Target, a YceI family protein from Halomonadaceae: MRHWGAILLGTILAAGLWSSPAAAERLEGELDGAEREWFILREDGDASATFTDMGGGDFHIDIVGFVDPDGRKSRDSLSISVALKDGEVAHYDILNLIGTSAMPPVYTSEGADVRLTLESFAVDGGIARVVGRVQGTLALQEALGEEPNLEEGVDVAVEFDIAASRIEY

Starting design, an 87-residue minibinder: MEEKESLVPLRFYIDGQPYTLPAYAPKEEAKKLKELQKGEYIILDIKDFYKEFDPKELSKMDDEELAKFFVKNIDKIKELNEKIEKK

Backbone model:
């Protein structure tokens, strides 16, 4: 019997009862009122979800979810960065790309009304289980150097239970 | 004889706006990107950044192109980052 990271209950229905032979790790929920999912990529020792041990019990977590599970393309991706100090979230940044570029326009947590909740961060050697959610409204930044605009933002409600790979700098 | 690329999460702030960019780069370039970061965000002043790089051209780049752009311009990016440290 094996424990998996549970995909949380945000979705009611059991549309498919078929077990996939290998479930891709993902973030899922709603963006702008529509159901959305983003996949965590992992191949040949590379991972789009990582953590770094900063020493003293502090960690930095980086999660990049891709719309295309096969993909090198960051179109509409969701990026979450979290700084942990003394087991608590000290800082976080969230980006949702509008298209294929991390350069504005983008939806950002800067100047926004969004909250990250980290429910679990459990390290086991070179892997950590990261469980959490993001909920609220991301702000639209139209161009570098311009203030993000919350009134033109996007509502987001996303949950994740994924594995992050350790990296050293 | 291999053209394998490594995935390097590239982290930087431009004018307080954070980015995490999954950069695919050849092995030597990936090493340079890792050394530039050393576990921290690269911090860039937007005024100095715009003097060196055209924002209209940057806004047209997808993330693959943007990663190659940062690799190509890594020495200038490093110079801009060090300039902030002297302020």
């Amino acid at each position: 019997m094996r424990h998996w990271g549970a995909i949380l209950l945000g979705t009611i229905l059991a549309a498919g009862l078929w077990s996939s032979p290998a479930a891709a790790e993902r973030l899922e929920g709603e963006l702008d009122g529509a159901e959305r999912e983003w996949f965590i990529l992992r191949e040949d020792g590379d991972a789009s979800a990582t953590f770094t041990d900063m020493g003293g019990g502090d960690f930095h977590i980086d999660i990049v979810g891709f719309v295309d599970p096969d993909g090198r393309k960051s179109r509409d991706s969701l990026s979450i960065s979290v700084a942990l100090k003394d087991g608590e979230v000290a800082h976080y940044d969230i980006l949702n790309l509008i298209g294929t570029s991390a350069m504005p326009p983008v939806y950002t947590s800067e100047g926004a009304d969004v909250r990250l909740t980290l429910e679990s961060f459990a390290v086991d050697g070179g892997i950590a289980r990261v469980v959490g959610r993001v909920q609220g409204t991301l702000a639209l930044q139209e161009a570098l150097g311009e203030e993000p605009n919350l009134e033109e933002g996007v509502d987001v409600a996303v949950e994740f239970d994924i594995a992050a790979s350790r990296i050293e700098y | 004889m291999e053209e394998k690329e490594s995935l390097v999460p590239l982290r930087f702030y431009i004018d307080g706006q954070p980015y995490t960019l999954p950069a695919y780069a050849p092995k030597e370039e990936a090493k340079k990107l890792k050394e530039l970061q050393k576990g921290e965000y690269i911090i860039l002043d937007i005024k100095d950044f715009y003097k060196e790089f055209d924002p209209k051209e940057l806004s047209k780049m997808d993330d693959e192109e943007l990663a190659k752009f940062f690799v190509k311009n890594i020495d200038k990016i490093k110079e801009l980052n060090e300039k902030i440290e002297k302020k």

The site is a β-sheet face of the target and its flanking loops. The binder's first two strands lie across target residues including Asp62, Val64, Phe66 and Asp93, while its fourth helix meets the loop from Thr100 to Pro104. All structures and binding effects here are computed, with a model scoring each interface, and none is measured. Each mutant is compared with the reference, the best design up to that point.

## Mutant 1: G39Q

Binder Gly39 lies in a loop, grazing the target's Met54 and Tyr169. The mutant underperforms in silico and is discarded. It yields no reliable binding pose, so its contacts cannot be read. The loop may need a conformation that glycine adopts easily, or may lack room for a side chain.

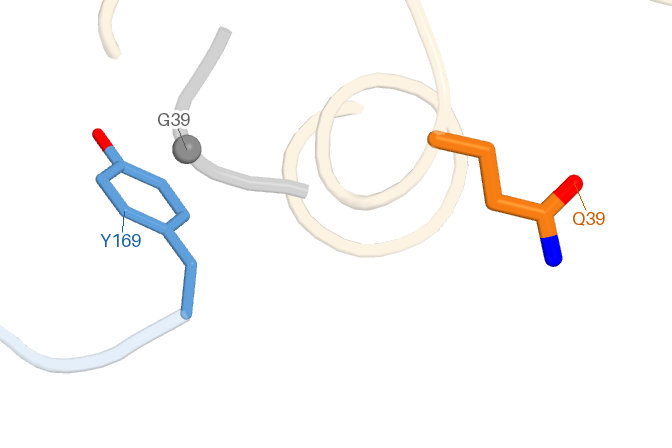
G39Q, laid onto the earlier design's pose near target Tyr169, with the old side chain gray, the new one orange and target residues blue. Dashes in these pictures mark polar contacts in a single prediction; the text goes by what most predictions agree on, which may be fewer bonds.

## Mutant 2: F49L

Phe49, in the binder's second helix, makes no lasting contact with the target. The predicted effect of leucine is negative, and the reference stands. The model cannot place this mutant with confidence. The aromatic ring may support the binder's own fold, and through it the binding surface.

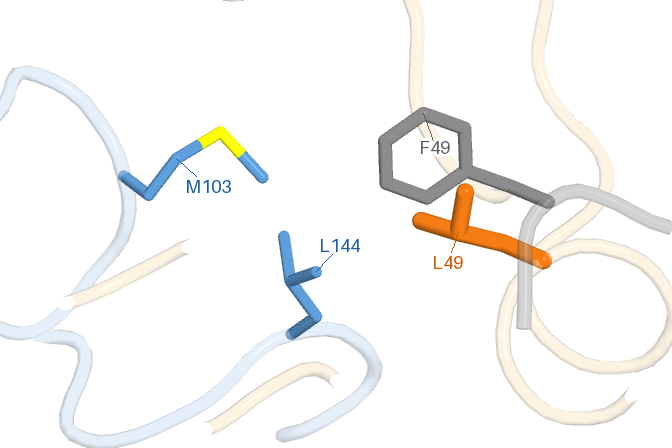
F49L, with target Met103 and Leu144.

## Mutant 3: Y41F

Binder loop residue Tyr41 rests against target His60 and hydrogen-bonds to Ser81. Removing its hydroxyl leaves the score about level, and the mutation is not kept. Phe41 has no stable target contact, so the tyrosine's interactions appear dispensable.

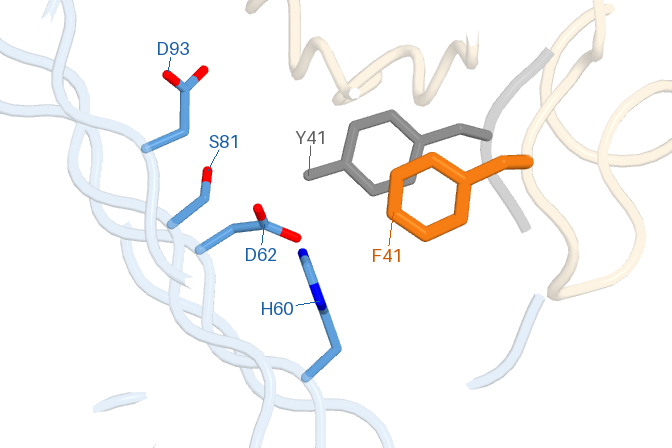
Y41F, with target His60, Asp62, Ser81 and Asp93.

## Mutant 4: P22A and I46E

Pro22, in the binder's second strand, lies on target Val64 and Phe66. Ile46, in its second helix, only brushes target Gly145. The double mutant is far superior by the score and becomes the reference.

Ala22 retains the Phe66 contact, and Glu46 stays peripheral. Binder Tyr13 now packs against target Asp93, and binder Tyr19 against Gln141. Replacing proline restores a backbone NH and may let the strand settle better, while glutamate may suit an exposed position better than isoleucine. The two contributions cannot be separated.

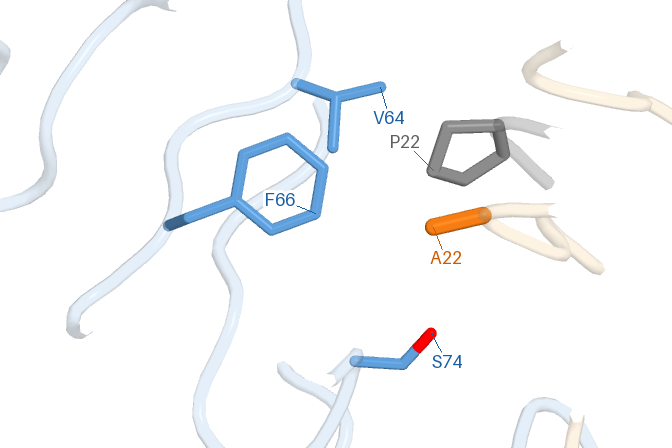
P22A, with target Val64, Phe66 and Ser74.

## Mutant 5: D63N

In the reference, Asp63 of the binder's fourth helix hydrogen-bonds to target Ser74 and the Ala102 backbone, and touches Ser101. The asparagine mutant outperforms it in silico and is carried forward.

Asn63 keeps the Ser101 and Ala102 contacts, and exchanges Ser74 for a backbone-to-backbone hydrogen bond with Thr100. A neutral amide can both donate and accept hydrogen bonds and is easier to bury than a carboxylate, which probably suits a loop presenting backbone groups.

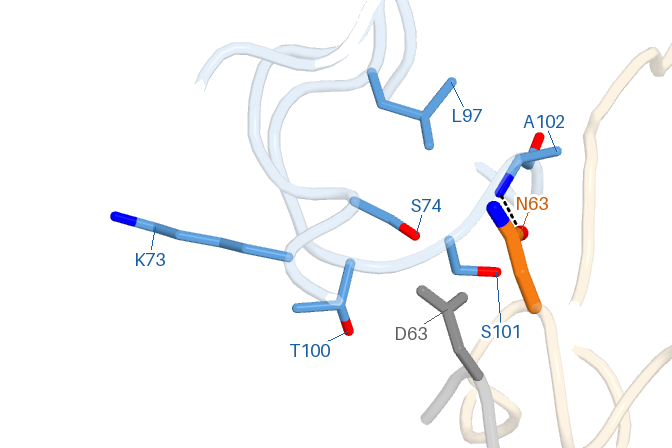
D63N, with target Lys73, Ser74, Leu97, Thr100, Ser101 and Ala102.

## Mutant 6: L7F and Y19E

Leu7, in the binder's first strand, makes a backbone hydrogen bond to target Asp46 and touches Ser48. Tyr19, in the second, lies against target Met103, Pro104 and Leu144 and hydrogen-bonds to Gln141. The predicted effect is strongly negative, and both mutations are dropped.

Phe7 keeps the backbone bond and adds contacts with Ala47 and Phe66, whereas Glu19 merely skims Ala102. Replacing a ring with a charge on a hydrophobic patch is the likelier cause, although neither mutation is tested alone.

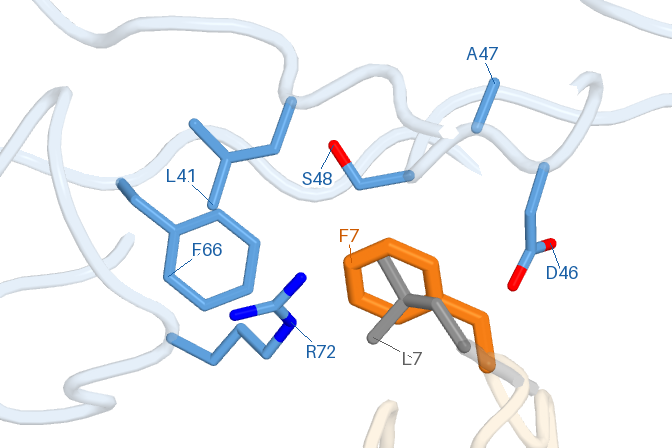
L7F, with target Leu41, Asp46, Ala47, Ser48, Phe66 and Arg72.

## Mutant 7: K38L

Binder loop residue Lys38 makes only glancing contact with target Met54 and Tyr169. With leucine, the predicted effect is neutral and the reference is unchanged. Leu38 does pack against Tyr169, but that residue ends the target chain and may be too mobile to offer much.

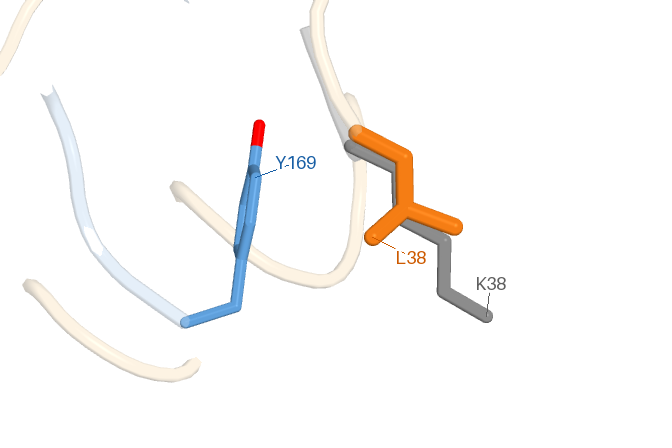
K38L, with target Tyr169.

## Mutant 8: Y24A

Tyr24, in the binder's second strand, leans on target Arg72. The alanine mutant performs comparably in silico and is not adopted. Ala24 no longer reaches the target, but binder Leu7 now touches Arg72. The ring's contact seems to be either minor or readily replaced.

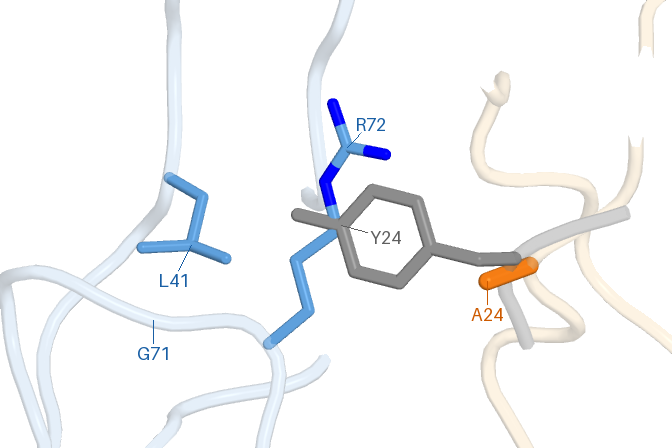
Y24A, with target Leu41, Gly71 and Arg72.

## Mutant 9: P9V, K38L, I43L and E85K

Pro9, in the binder's first strand, touches target Ile167, and Lys38 grazes Met54 and Tyr169. Binder Ile43 in the third strand and Glu85 in the fourth helix have no regular target partners. This mutant is superior by the score, and all four mutations enter the reference.

Val9 packs against target Val64 and Leu38 against Tyr169, while Leu43 and Lys85 still make no stable contact. Binder Pro18 gains a contact with target Leu95, and binder Arg11 loses its salt bridge to target Asp62. Valine favors strands and fits a nonpolar neighbor, making P9V a plausible contributor. However, only K38L has been tested alone, and it made no difference.

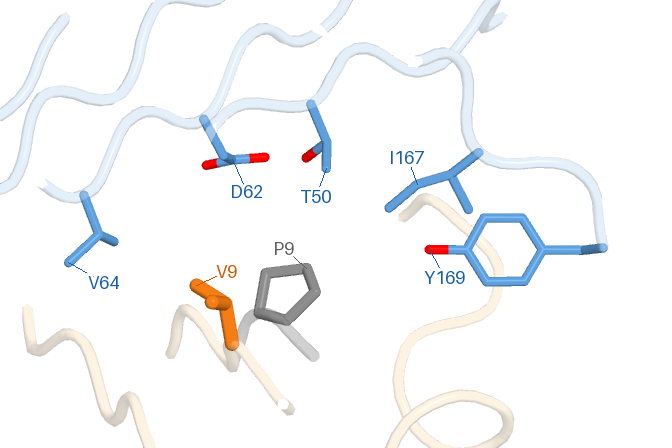
P9V, with target Thr50, Asp62, Val64, Ile167 and Tyr169.

## Mutant 10: L21F

Leu21, in the binder's second strand, just reaches target Ala102. The phenylalanine mutant is about equal by the score and is set aside. Its ring packs against Ala102, but nearby binder residues Pro18, Tyr19 and Thr20 each give up a target interaction, so gains and losses may cancel.

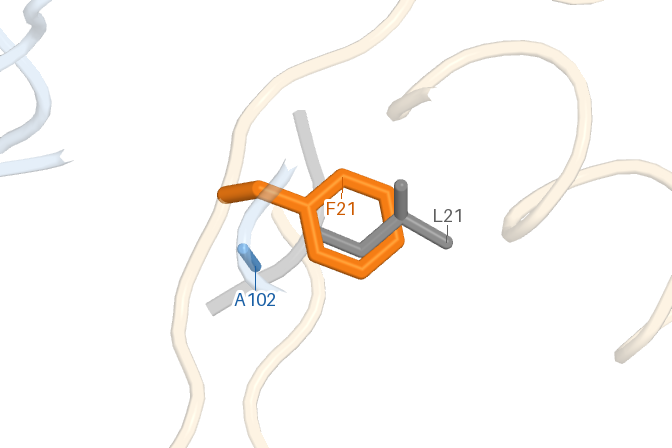
L21F, with target Ala102.

## Mutant 11: L7H

Binder Leu7 contacts target Asp46 and Ser48, with its backbone bonded to Asp46. Histidine has no appreciable predicted effect, so leucine stays. His7 preserves the bond and lies against Leu41, Asp46 and Phe66. A main-chain interaction can survive a change of side chain, which may explain the tolerance.

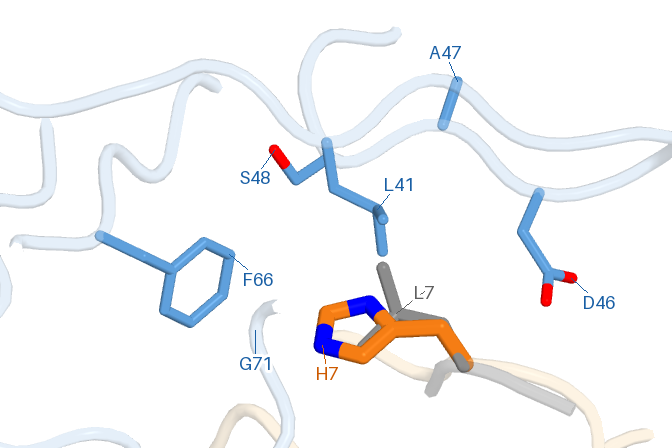
L7H, with target Leu41, Asp46, Ala47, Ser48, Phe66 and Gly71.

## Mutant 12: M1F, L7K, F12Y and K34E

Binder Met1 has no stable target contact. In the first strand, Leu7 meets target Asp46 and Ser48, and Phe12 rests on Met103. Lys34, in the first helix, brushes target Tyr169. The mutant underperforms severely in silico and is discarded.

No dependable pose emerges. A charge at position 7 or a hydroxyl at position 12 could disturb nonpolar packing, but the loss cannot be assigned to any one mutation.

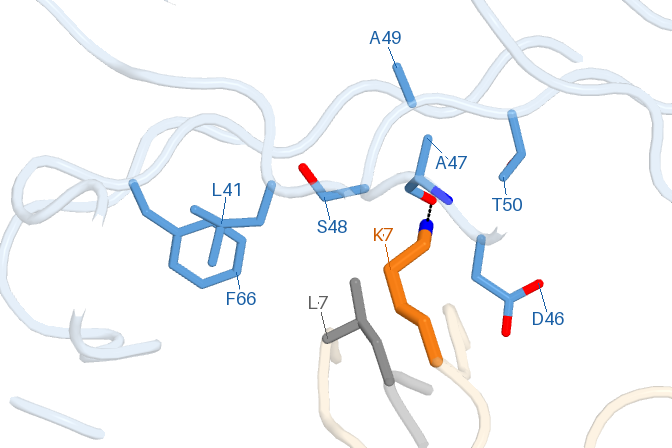
L7K, with target Leu41, Asp46, Ala47, Ser48, Ala49, Thr50 and Phe66.

## Mutant 13: E40L and M61R

Both positions lie in binder loops. Glu40 grazes target Met54, and Met61 hydrogen-bonds through its backbone to Ser101. The score hardly moves, and neither mutation is retained.

Arg61 keeps the backbone bond. Leu40 packs against target Met54, His60 and Tyr169, but neighboring binder Tyr41 loses its contacts with target His60 and Asp62. The loop appears to trade one set of contacts for another.

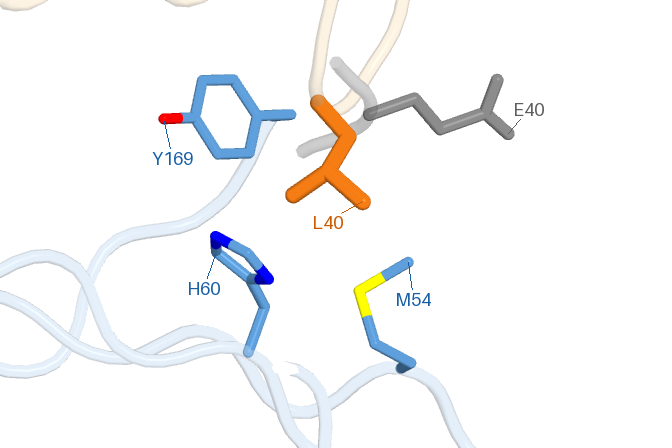
E40L, with target Met54, His60 and Tyr169.

## Mutant 14: Q17R, Y41G, E46I and N63D

Gln17, in the binder's second strand, hydrogen-bonds to target Thr108 and touches Glu110, Gln141 and Pro148. Binder Tyr41 contacts target His60 and Asp62, Glu46 skims Gly145, and Asn63 engages Thr100 through Ala102. The mutant is far inferior by the score, and the reference stands.

Arg17 forms a salt bridge with target Glu147 but loses Thr108, Gln141 and Pro148. Gly41 and Ile46 make no lasting contact, and Asp63 returns to Ser74 at the expense of Thr100. Reversing the favorable D63N probably contributes, though the other mutations may share the cost.

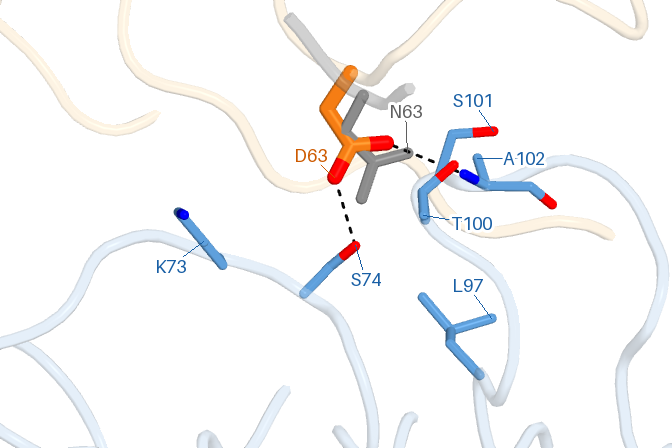
N63D, with target Lys73, Ser74, Leu97, Thr100, Ser101 and Ala102.

## Mutant 15: E46A

Binder Glu46 lies at the rim, scarcely touching target Gly145. The predicted effect of alanine is negligible, and glutamate is kept. Ala46 has no stable target contact. The carboxylate thus seems unimportant, suggesting that mutant 4 benefits from P22A, from removing isoleucine, or from both.

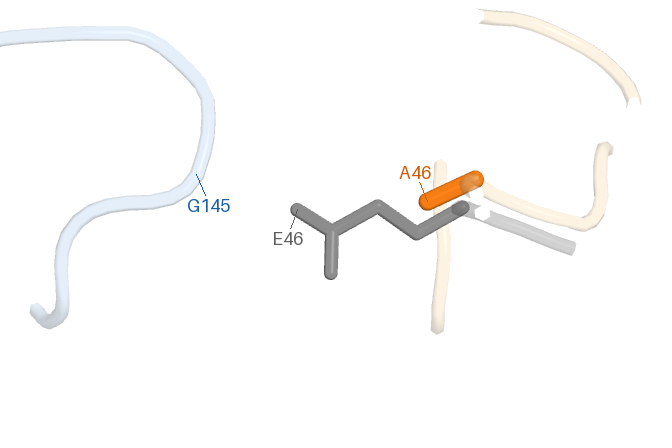
E46A, with target Gly145.

## Mutant 16: Y41N

Binder Tyr41 packs against target His60 and Asp62 and hydrogen-bonds to the latter. The asparagine mutant matches the reference in silico without replacing it. Asn41 loses these contacts, while binder Arg11 picks up both partners, possibly compensating. As with Y41F, the tyrosine appears replaceable.

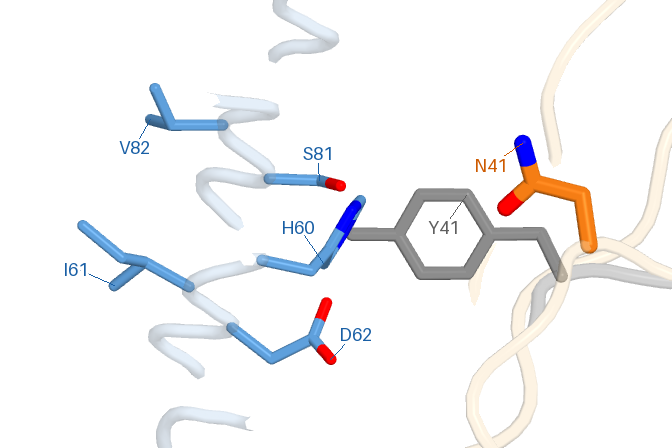
Y41N, with target His60, Ile61, Asp62, Ser81 and Val82.

## Mutant 17: R11I

Arg11, in the binder's first strand, hydrogen-bonds to target Ser81. The predicted effect of isoleucine is strongly negative, so arginine stays. The mutant has no trustworthy pose. A short, nonpolar side chain presumably cannot serve this polar part of the target, where Ser81 lies near the acidic Asp62 and Asp93.

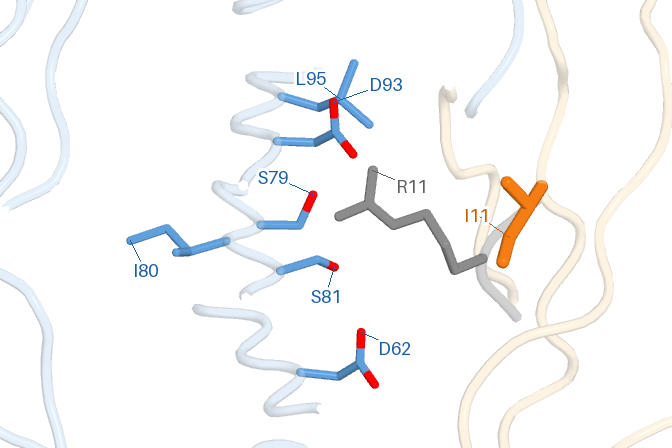
R11I, laid onto the earlier design's pose, with target Asp62, Ser79, Ile80, Ser81, Asp93 and Leu95.

## The resulting design

Mutant 9 is the best design overall. It carries P9V, P22A, K38L, I43L, I46E, D63N and E85K, has a confidently predicted interface, and far outperforms the starting design in silico.

Final sequence: MEEKESLVVLRFYIDGQPYTLAAYAPKEEAKKLKELQLGEYILLDEKDFYKEFDPKELSKMDNEELAKFFVKNIDKIKELNEKIKKK

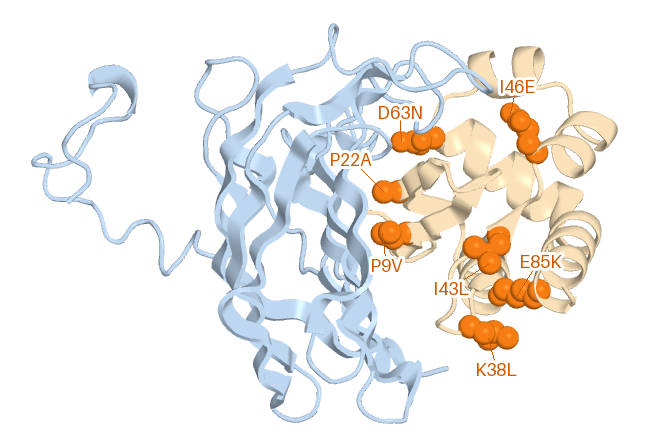
The final complex, with the target pale blue, the binder pale orange and side chains that differ from the start shown as orange spheres.

## What the target favors

The predictions favor a binder whose first two strands match both the polar and the nonpolar parts of the site. The clearest single-mutation evidence supports a long, positively charged side chain at binder position 11, facing target Ser81, and a neutral amide at position 63, against the Thr100 to Ala102 loop. Combined mutations suggest an aromatic residue at 19 for target Met103, Pro104 and Leu144, and compact nonpolar residues in place of proline at 9 and 22 for Val64 and Phe66.

Binder positions 7, 21, 24, 38, 41 and 46 tolerate at least some substitution, and extra packing around target Tyr169 brings no predicted gain by itself. The predictions argue against isoleucine at 11, aspartate at 63 and, less certainly, a charge at 19. They also favor keeping binder Gly39 and Phe49, which may shape the binding surface despite making little or no contact with the target.